# Mutating a minibinder against a DUF2294 family protein

The target was a DUF2294 family protein from Planctomycetota.

Target sequence: MSKSKTTMAKQVAQAVMDFQEKTTGHMPKAVTVVLSNDTLVFTLHEALSPAERDLAKKPAGAAKVQEFHRQLFSTSAQPLRDEIERITGVKVRESIAEVEPATGAVVCAFASGTMVQVFQLVHGISAKTWDKSVSAKSSGRTKSVKAKSKKTGAK

Starting binder sequence: GGSLTIRPAIDADGNPYAHIIFTDPDRGTRAHLFFPLRSDRIDRAELRRRLVAFARRQPILIVTRADGTLYRPSREEARRIMAAVIAELDRQ

Co-folded model of the target and the binder:
């Protein structure tokens, strides 16, 4: 599947989706991306497999699912950090992942089975850079956005 | 004491958030909260009510230590941080 280079936000979201599927075998339903200065936050919606959601219905199971994802991210996230650096041009200083278990009431921003990944960058990304795709060399397309099949300007 | 900064933020789909940063100079920590908003305007009284309700649940808070490392605080520490956020909001 070809990778889109439309916007930086879309590129990093796709990188997170690909990483999550590769490492866990389960594709999240969607990824929400928020950048605020040097803090990059991904919310992975429905990030738990059906088996994990069933396990998380009880407190002991929920704790195991949280610890598993925490450890997996801790040991496996370096390629994702490298890819975020490649896409953004900014080194990742630190990163962390936490899972919200499928128990109790869900706080405003997070539903049950949500995973949050936070990346602290070495410096901020300007809004202009973040909102625009790189227009050098060639441009890709994204399957989920209207197709931009022809280049209009190569500069 | 600490200090509270609230910055606007928007996800890739245009949904508004408040990026709330609470800096604790005694511990050298910065707590981060990305709190969804109903609009791009902040009603301080409504925000306070929603933050109090948020603090009673199991929020995901991420804290930056003085050395730049990140962690999720314990439930007790998270409650302390949320109480400090609400107190500082009242002072402003």
């Amino acid at each position: 599947m070809s990778k889109s280079k439309t916007t930086m936000a879309k590129q990093v979201a796709q990188a997170v989706m690909d990483f999550q599927e590769k490492t866990t075998g389960h594709m999240p339903k969607a990824v929400t991306v928020v950048l605020s200065n040097d803090t990059l936050v991904f919310t992975l919606h429905e990030a738990l497999s059906p088996a994990e959601r069933d396990l998380a219905k009880k407190p002991a199971g929920a704790a195991k699912v949280q610890e598993f994802h925490r450890q997996l991210f801790s040991t496996s996230a370096q390629p994702l950090r490298d890819e975020i650096e490649r896409i953004t041009g900014v080194k990742v200083r630190e990163s962390i992942a936490e899972v919200e278990p499928a128990t109790g009431a869900v706080v405003c921003a997070f539903a049950s089975g949500t995973m949050v990944q936070v990346f602290q960058l070495v410096h901020g990304i300007s809004a202009k850079t973040w909102d625009k795709s790189v227009s050098a060399k060639s441009s890709g397309r994204t399957k989920s956005v209207k197709a931009k099949s022809k280049k209009t300007g190569a500069k | 004491g600490g200090s509270l900064t609230i910055r606007p933020a928007i996800d890739a789909d245009g949904n508004p958030y408040a990026h709330i940063i609470f800096t604790d100079p005694d511990r050298g920590t910065r707590a981060h909260l990305f709190f969804p908003l109903r609009s791009d305007r902040i009603d301080r009284a409504e925000l306070r009510r929603r933050l109090v309700a948020f603090a009673r649940r199991q929020p995901i808070l991420i804290v930056t230590r003085a050395d730049g490392t990140l962690y999720r605080p314990s439930r007790e520490e998270a409650r302390r941080i949320m109480a400090a956020v609400i107190a500082e909001l009242d002072r402003q």

All structures and effects on binding described here were computed, not measured.

## p.Pro59Lys

The starting binder was the first template. Its loop residue Pro59, which grazed target Val107, became lysine. Predicted binding was essentially unchanged. Lys59 only brushed target Glu100 and Cys108, and binder Phe54 lost its packing against target Val107. With no salt bridge formed, the charge probably added little, and the template stayed.

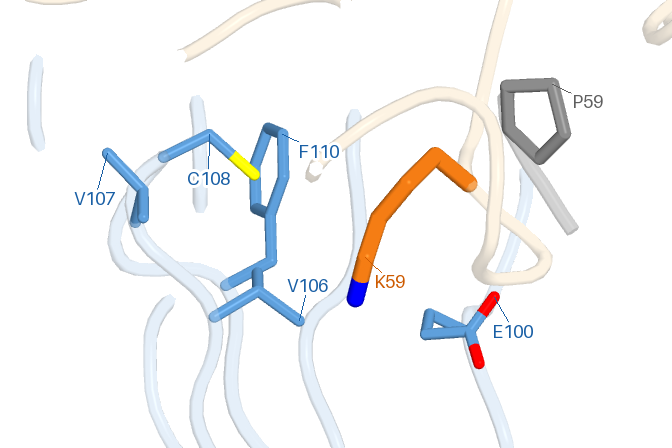
p.Pro59Lys, with the old side chain gray, the new one orange, and target residues including Glu100, Val107 and Cys108 blue. In every panel, a dashed line is a polar contact in that particular model; the text counts only contacts that most of the models share.

## p.Ile60Tyr/p.Gly68Leu

Binder Ile60, in strand 4, rested against target Glu100, while Gly68, in strand 5, skimmed target Glu94. The pair was predicted to weaken binding. Tyr60 reached target Glu98, Phe110 and Val116, and Leu68 met target Arg93, so the contacts did not explain the decline.

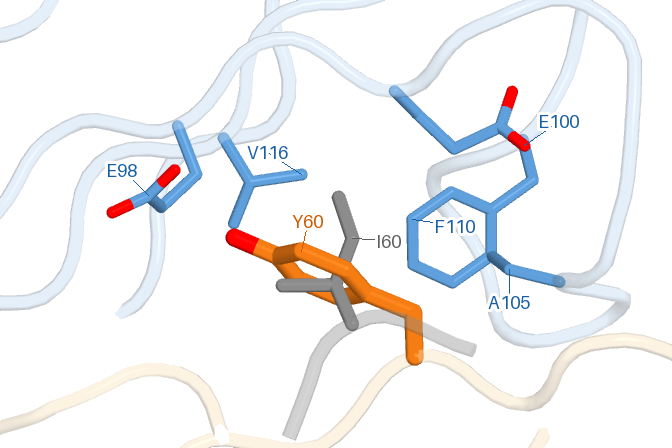
p.Ile60Tyr with target Glu98, Glu100, Phe110 and Val116.

## p.Phe34Tyr/p.Leu70Tyr

Binder Phe34, in strand 3, covered target Val34, Ser36, Thr39 and Val41. Leu70, in binder strand 5, lay along target Glu94, Ser95 and Ile96. Predicted binding was greatly reduced, and no reliable complex emerged. Either site may have lacked room for tyrosine.

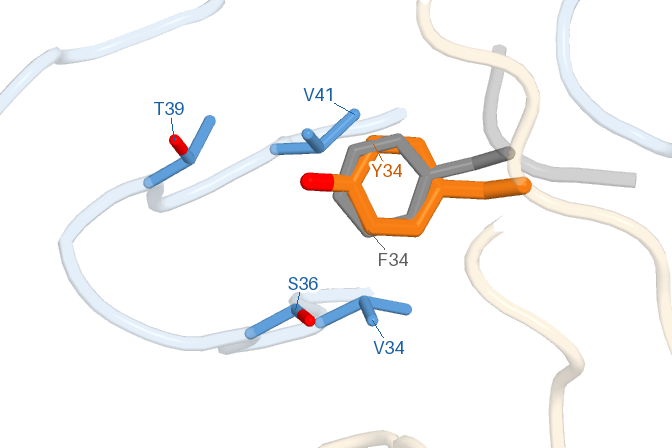
p.Phe34Tyr with target Val34, Ser36, Thr39 and Val41.

## p.Arg72Met

Arg72, in a binder loop, lay against target Glu98 and formed a salt bridge with it. Methionine was predicted to be deleterious. It kept the packing but lost the charge pairing, a plausible cause, although binder Phe54 also lost its hold on target Val107.

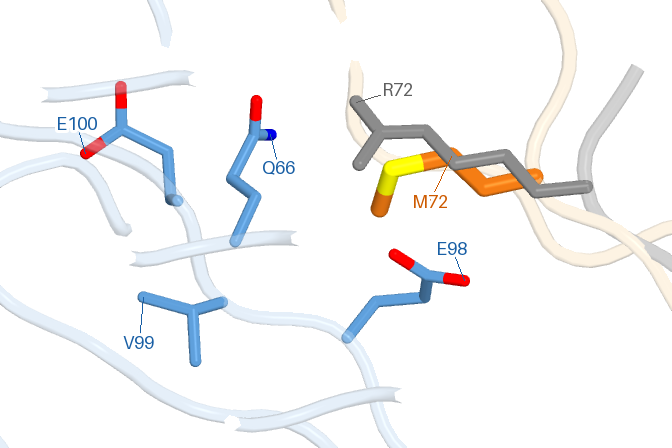
p.Arg72Met with target Gln66, Glu98 and Glu100.

## p.Arg57Gln/p.Ile60Glu

Binder loop residue Arg57 lightly touched target Ala105, Val106 and Val107, and binder Ile60 adjoined target Glu100. These mutations were predicted to weaken binding severely, leaving the binder's placement uncertain. Glu60 may have been repelled by target Glu98 and Glu100, but its effect was not isolated.

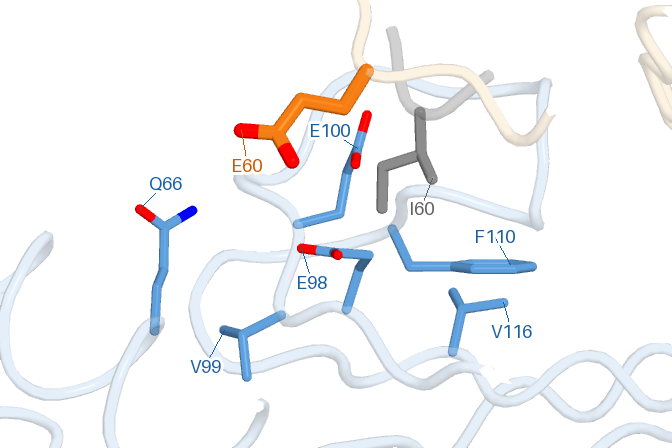
p.Ile60Glu with target Glu98, Glu100, Phe110 and Val116.

## p.His19Thr/p.Ile60Asn

This candidate replaced His19, in binder strand 2, which hydrogen-bonded to target Ser36, and Ile60, beside target Glu100. Predicted binding fell sharply, with no dependable arrangement of the chains. Threonine may have been too short, or asparagine too polar.

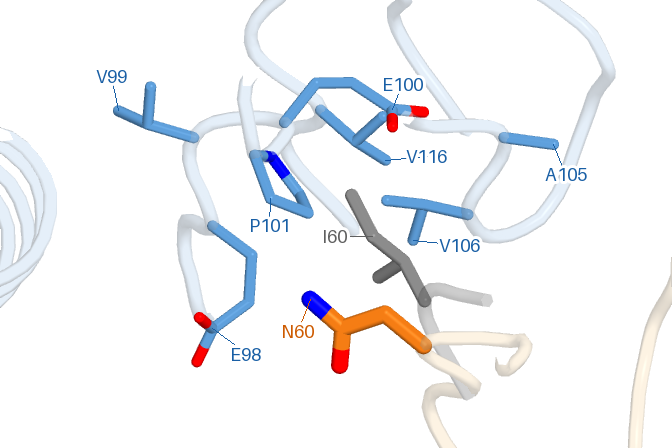
p.Ile60Asn with target Glu98, Glu100 and Val116.

## p.Gln58Asn/p.Ile62Glu

Binder loop residue Gln58 grazed target Thr103 and Val107, while Ile62, in binder strand 4, pressed against target Ile96. The pair was predicted to be strongly deleterious. The complex could not be modelled reliably, perhaps because Glu62 brought a charge to a hydrophobic patch.

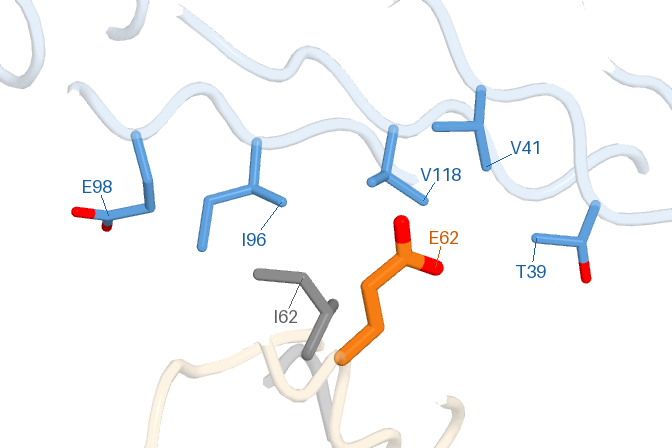
p.Ile62Glu, overlaid on the template's pose, with target Val41, Ile96 and Val118.

## p.Tyr17Trp/p.Thr64Glu

Binder Tyr17, in strand 2, sat on target Val34, and Thr64, in strand 4, scarcely reached target Gln120. Predicted binding improved, and this candidate became the template. Trp17 spread over target Thr32, Val34 and Cys108. Target Arg93 gained a salt bridge with binder Glu64 and a hydrogen bond from the backbone of binder Gly68. The broader ring, the charge pairing or both could have helped.

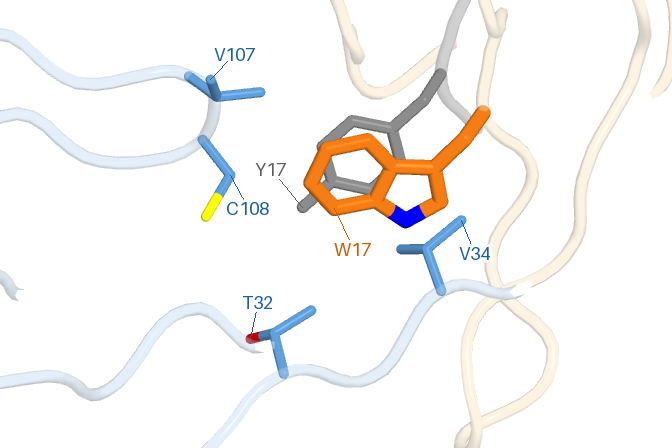
p.Tyr17Trp with target Thr32, Val34, Val107 and Cys108.

## p.Ala9Tyr

Ala9, in binder strand 1, was tucked against target Ser36. Tyrosine was predicted to weaken binding greatly. No trustworthy pose was found, suggesting that a space suited to a methyl group could not hold an aromatic ring.

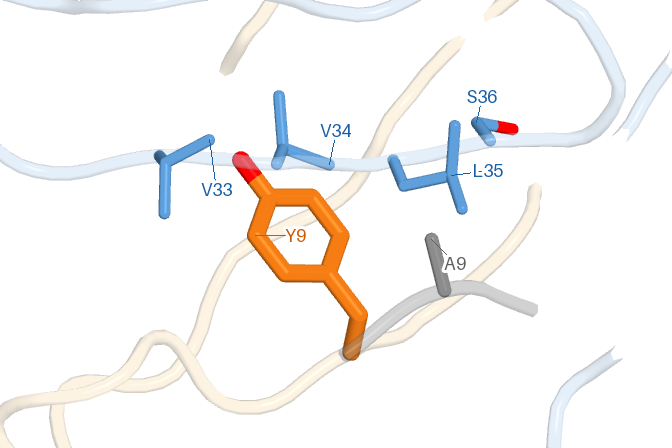
p.Ala9Tyr with target Val34, Leu35 and Ser36.

## p.Leu70Gly/p.Tyr71Asp

In binder strand 5, Leu70 contacted target Glu94, Ser95, Ile96 and Gln120, and its neighbour Tyr71 brushed target Ile96. Predicted binding was much reduced. The binder shifted, with the Gly70 backbone hydrogen-bonding to target Arg70 and binder Asp71 grazing that same arginine. Losing the leucine may have removed an anchor, though Asp71 could also have contributed.

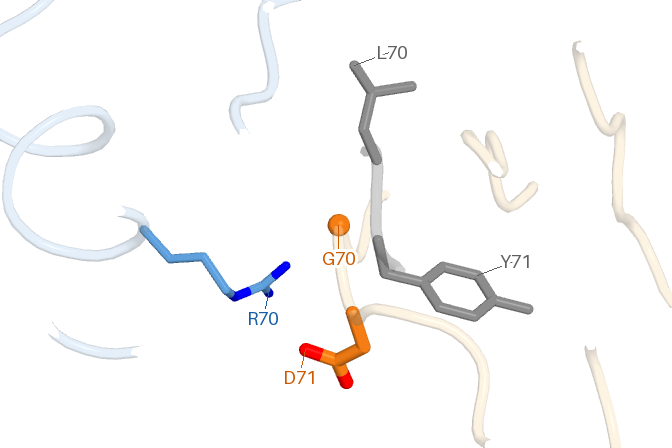
p.Leu70Gly/p.Tyr71Asp with target Arg70, the old binder overlaid on the new pose.

## p.Phe34Ser/p.Arg57Tyr

Binder Phe34 covered the patch around target Val34 and Val41, and binder Arg57 now leaned on target Ala105 and Phe110. The mutations were predicted to be highly deleterious. Ser34 only skimmed target Val41, as Tyr57 did target Phe110. The binder moved, and its Ala12 lost a backbone hydrogen bond to target Val33. Lost packing at either mutated site was a likely cause.

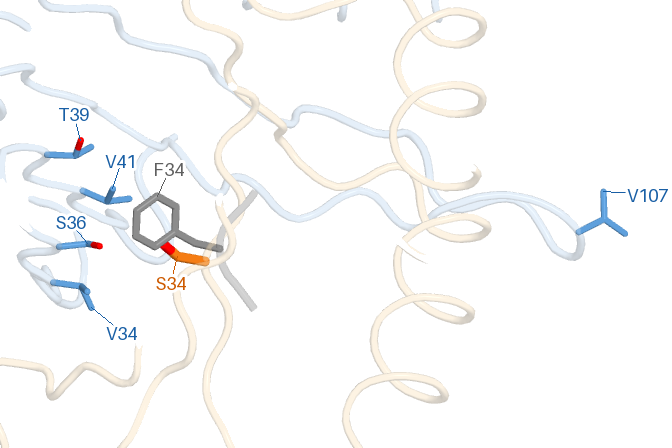
p.Phe34Ser with target Val34, Ser36, Thr39 and Val41.

## p.Ile10Gly/p.His19Asn

Binder Ile10, in strand 1, lightly touched target Val33, Val34, Leu35 and Trp130. Binder His19 hydrogen-bonded to target Ser36 and contacted target Thr39. Predicted binding was reduced. Asn19 kept the Ser36 bond but lost the Thr39 packing, while Gly10 formed a backbone hydrogen bond with target Leu35. Glycine's flexibility or the smaller side chains may have outweighed the contacts gained.

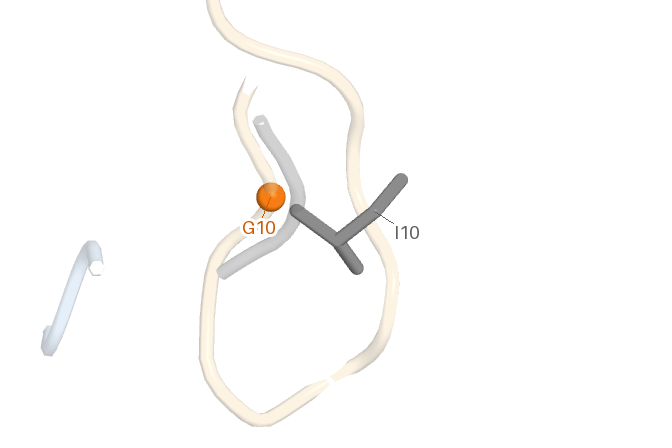
p.Ile10Gly, with no target residue near enough to draw.

## p.Arg7Gly/p.Ala12Val

Binder Arg7, in strand 1, grazed target Ser36 and Asn37, and binder loop residue Ala12 paired backbone to backbone with target Val33. A large reduction in binding was predicted, with no credible pose. Branched valine might have crowded that pairing, or glycine loosened the strand.

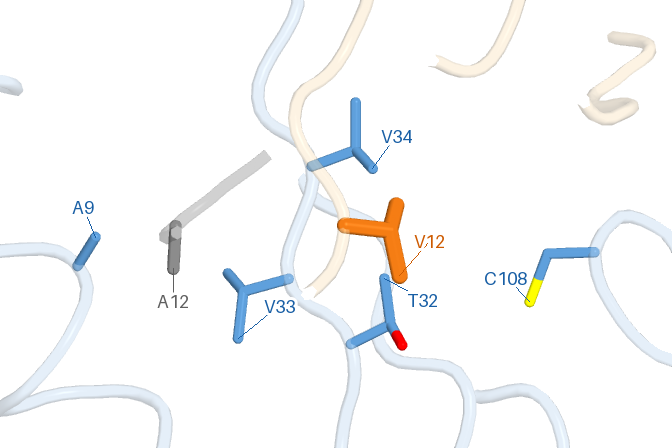
p.Ala12Val, overlaid on the template's pose, with target Thr32, Val33 and Val34.

## p.Ile62Phe

Binder Ile62 lay against target Ile96 and Val118. Phenylalanine was predicted to strengthen binding and entered the template. The binder shifted, with Phe62 on target Val118 and Ile60 trading target Glu100 for Val41. A better hydrophobic fit probably outweighed the loss of binder Arg72's salt bridge and of Trp17's contact with target Thr32.

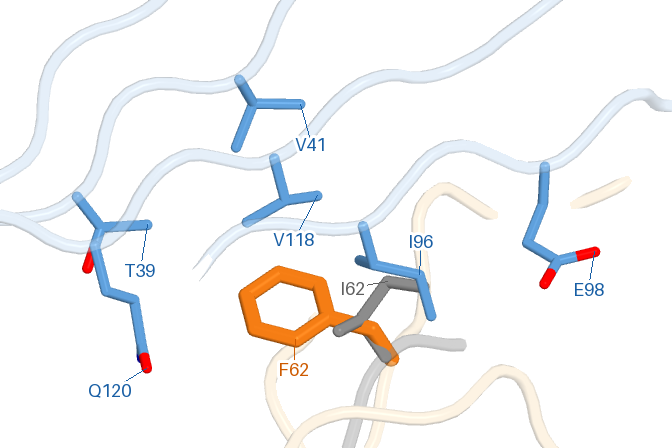
p.Ile62Phe with target Val41, Ile96, Val118 and Gln120.

## p.Glu64Lys/p.Arg75Ala

Binder Glu64 formed a salt bridge with target Arg93, whereas Arg75, in binder helix 2, made no lasting target contact. Predicted binding dropped steeply. Lys64 hydrogen-bonded to target Gln120 but put a positive charge beside Arg93. The pose changed, and binder Gly68 lost its bond to that arginine. Repulsion was the likeliest explanation, though not tested alone.

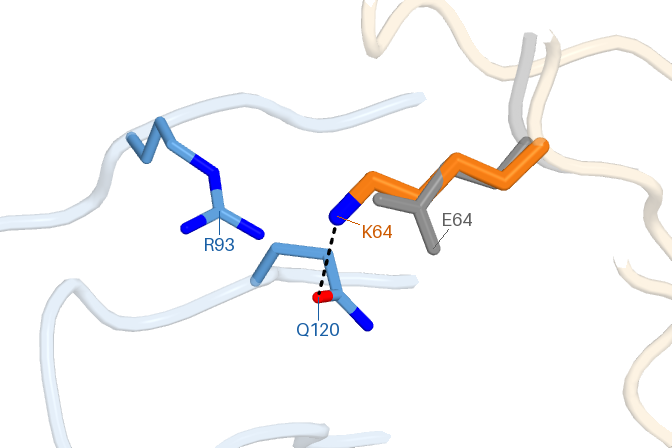
p.Glu64Lys with target Arg93 and Gln120.

## p.Pro8Arg/p.Ala12Ser

Binder Pro8, in strand 1, brushed target Ser36, and binder Ala12 shared a backbone hydrogen bond with target Val33. The pair was predicted to be beneficial and was carried forward. Ser12 kept that bond and added one from its hydroxyl to the Val33 backbone, while binder Asp11 and Asp13 engaged target Thr32. This loop probably fitted more closely. Arg8 made no persistent target contact, but removing proline may have helped its strand.

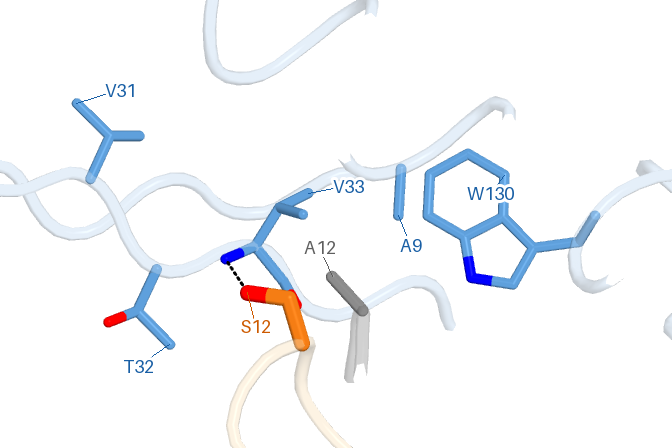
p.Ala12Ser with target Val31, Thr32 and Val33.

## p.Leu70Thr/p.Arg72Val

Binder Leu70 spanned target Glu94, Ser95, Ile96 and Gln120, and binder Arg72 again formed a salt bridge with target Glu98. The mutations were predicted to be neutral, so the template stayed. Val72 lost the bridge, but Thr70 retained much of the packing and hydrogen-bonded to target Glu94 and Gln120. These bonds, with added packing by binder Phe62, may have compensated.

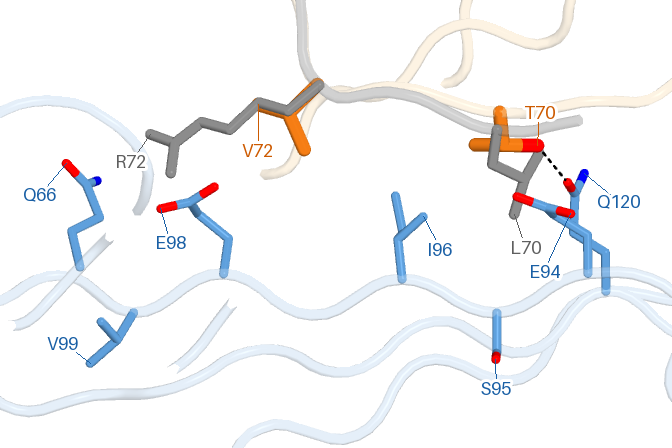
p.Leu70Thr/p.Arg72Val with target Glu94, Ile96, Glu98 and Gln120.

## The final design

The best design carried p.Pro8Arg/p.Ala12Ser/p.Tyr17Trp/p.Ile62Phe/p.Thr64Glu. Its predicted binding was greatly improved over the start, and its interface was modelled with confidence.

Final sequence: GGSLTIRRAIDSDGNPWAHIIFTDPDRGTRAHLFFPLRSDRIDRAELRRRLVAFARRQPILFVERADGTLYRPSREEARRIMAAVIAELDRQ

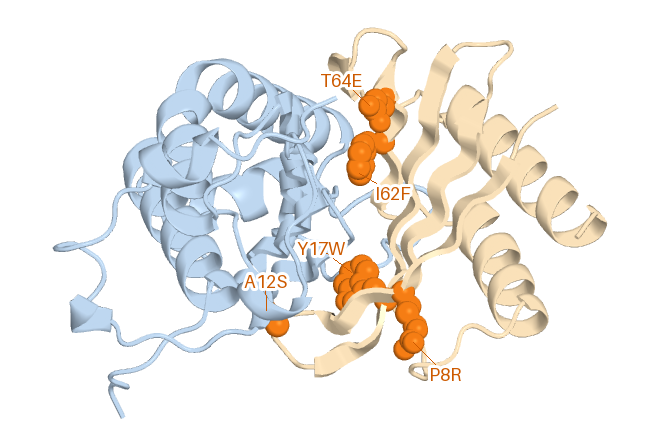
The final complex, with the target pale blue, the binder pale orange and the mutated side chains as orange spheres.

## What the predictions favored

The predictions favored hydrophobic coverage of the target's strands: binder Phe34 on target Val34 and Val41, binder Trp17 on target Val34, binder Ile60 on target Val116 and nearby Phe110, and binder Phe62 on target Val118. Only the benefit of Phe62 was isolated. Binder position 70 suited a side chain able to reach target Ile96, either leucine or, alongside Val72, threonine.

Around this core, the favored binder paired Glu64 with target Arg93 and Arg72 with target Glu98, although the latter bridge appeared replaceable. It kept His19 and small Ala9 against target Ser36, and offered Ser12 to the backbone of target Val33.

The predictions disfavored tyrosine at binder position 9 and methionine at 72. Paired mutations also argued, less directly, against glutamate at 60 or 62, asparagine or tyrosine at 60, lysine at 64, valine at 12, replacing Phe34 or His19, and introducing glycine into the interface strands.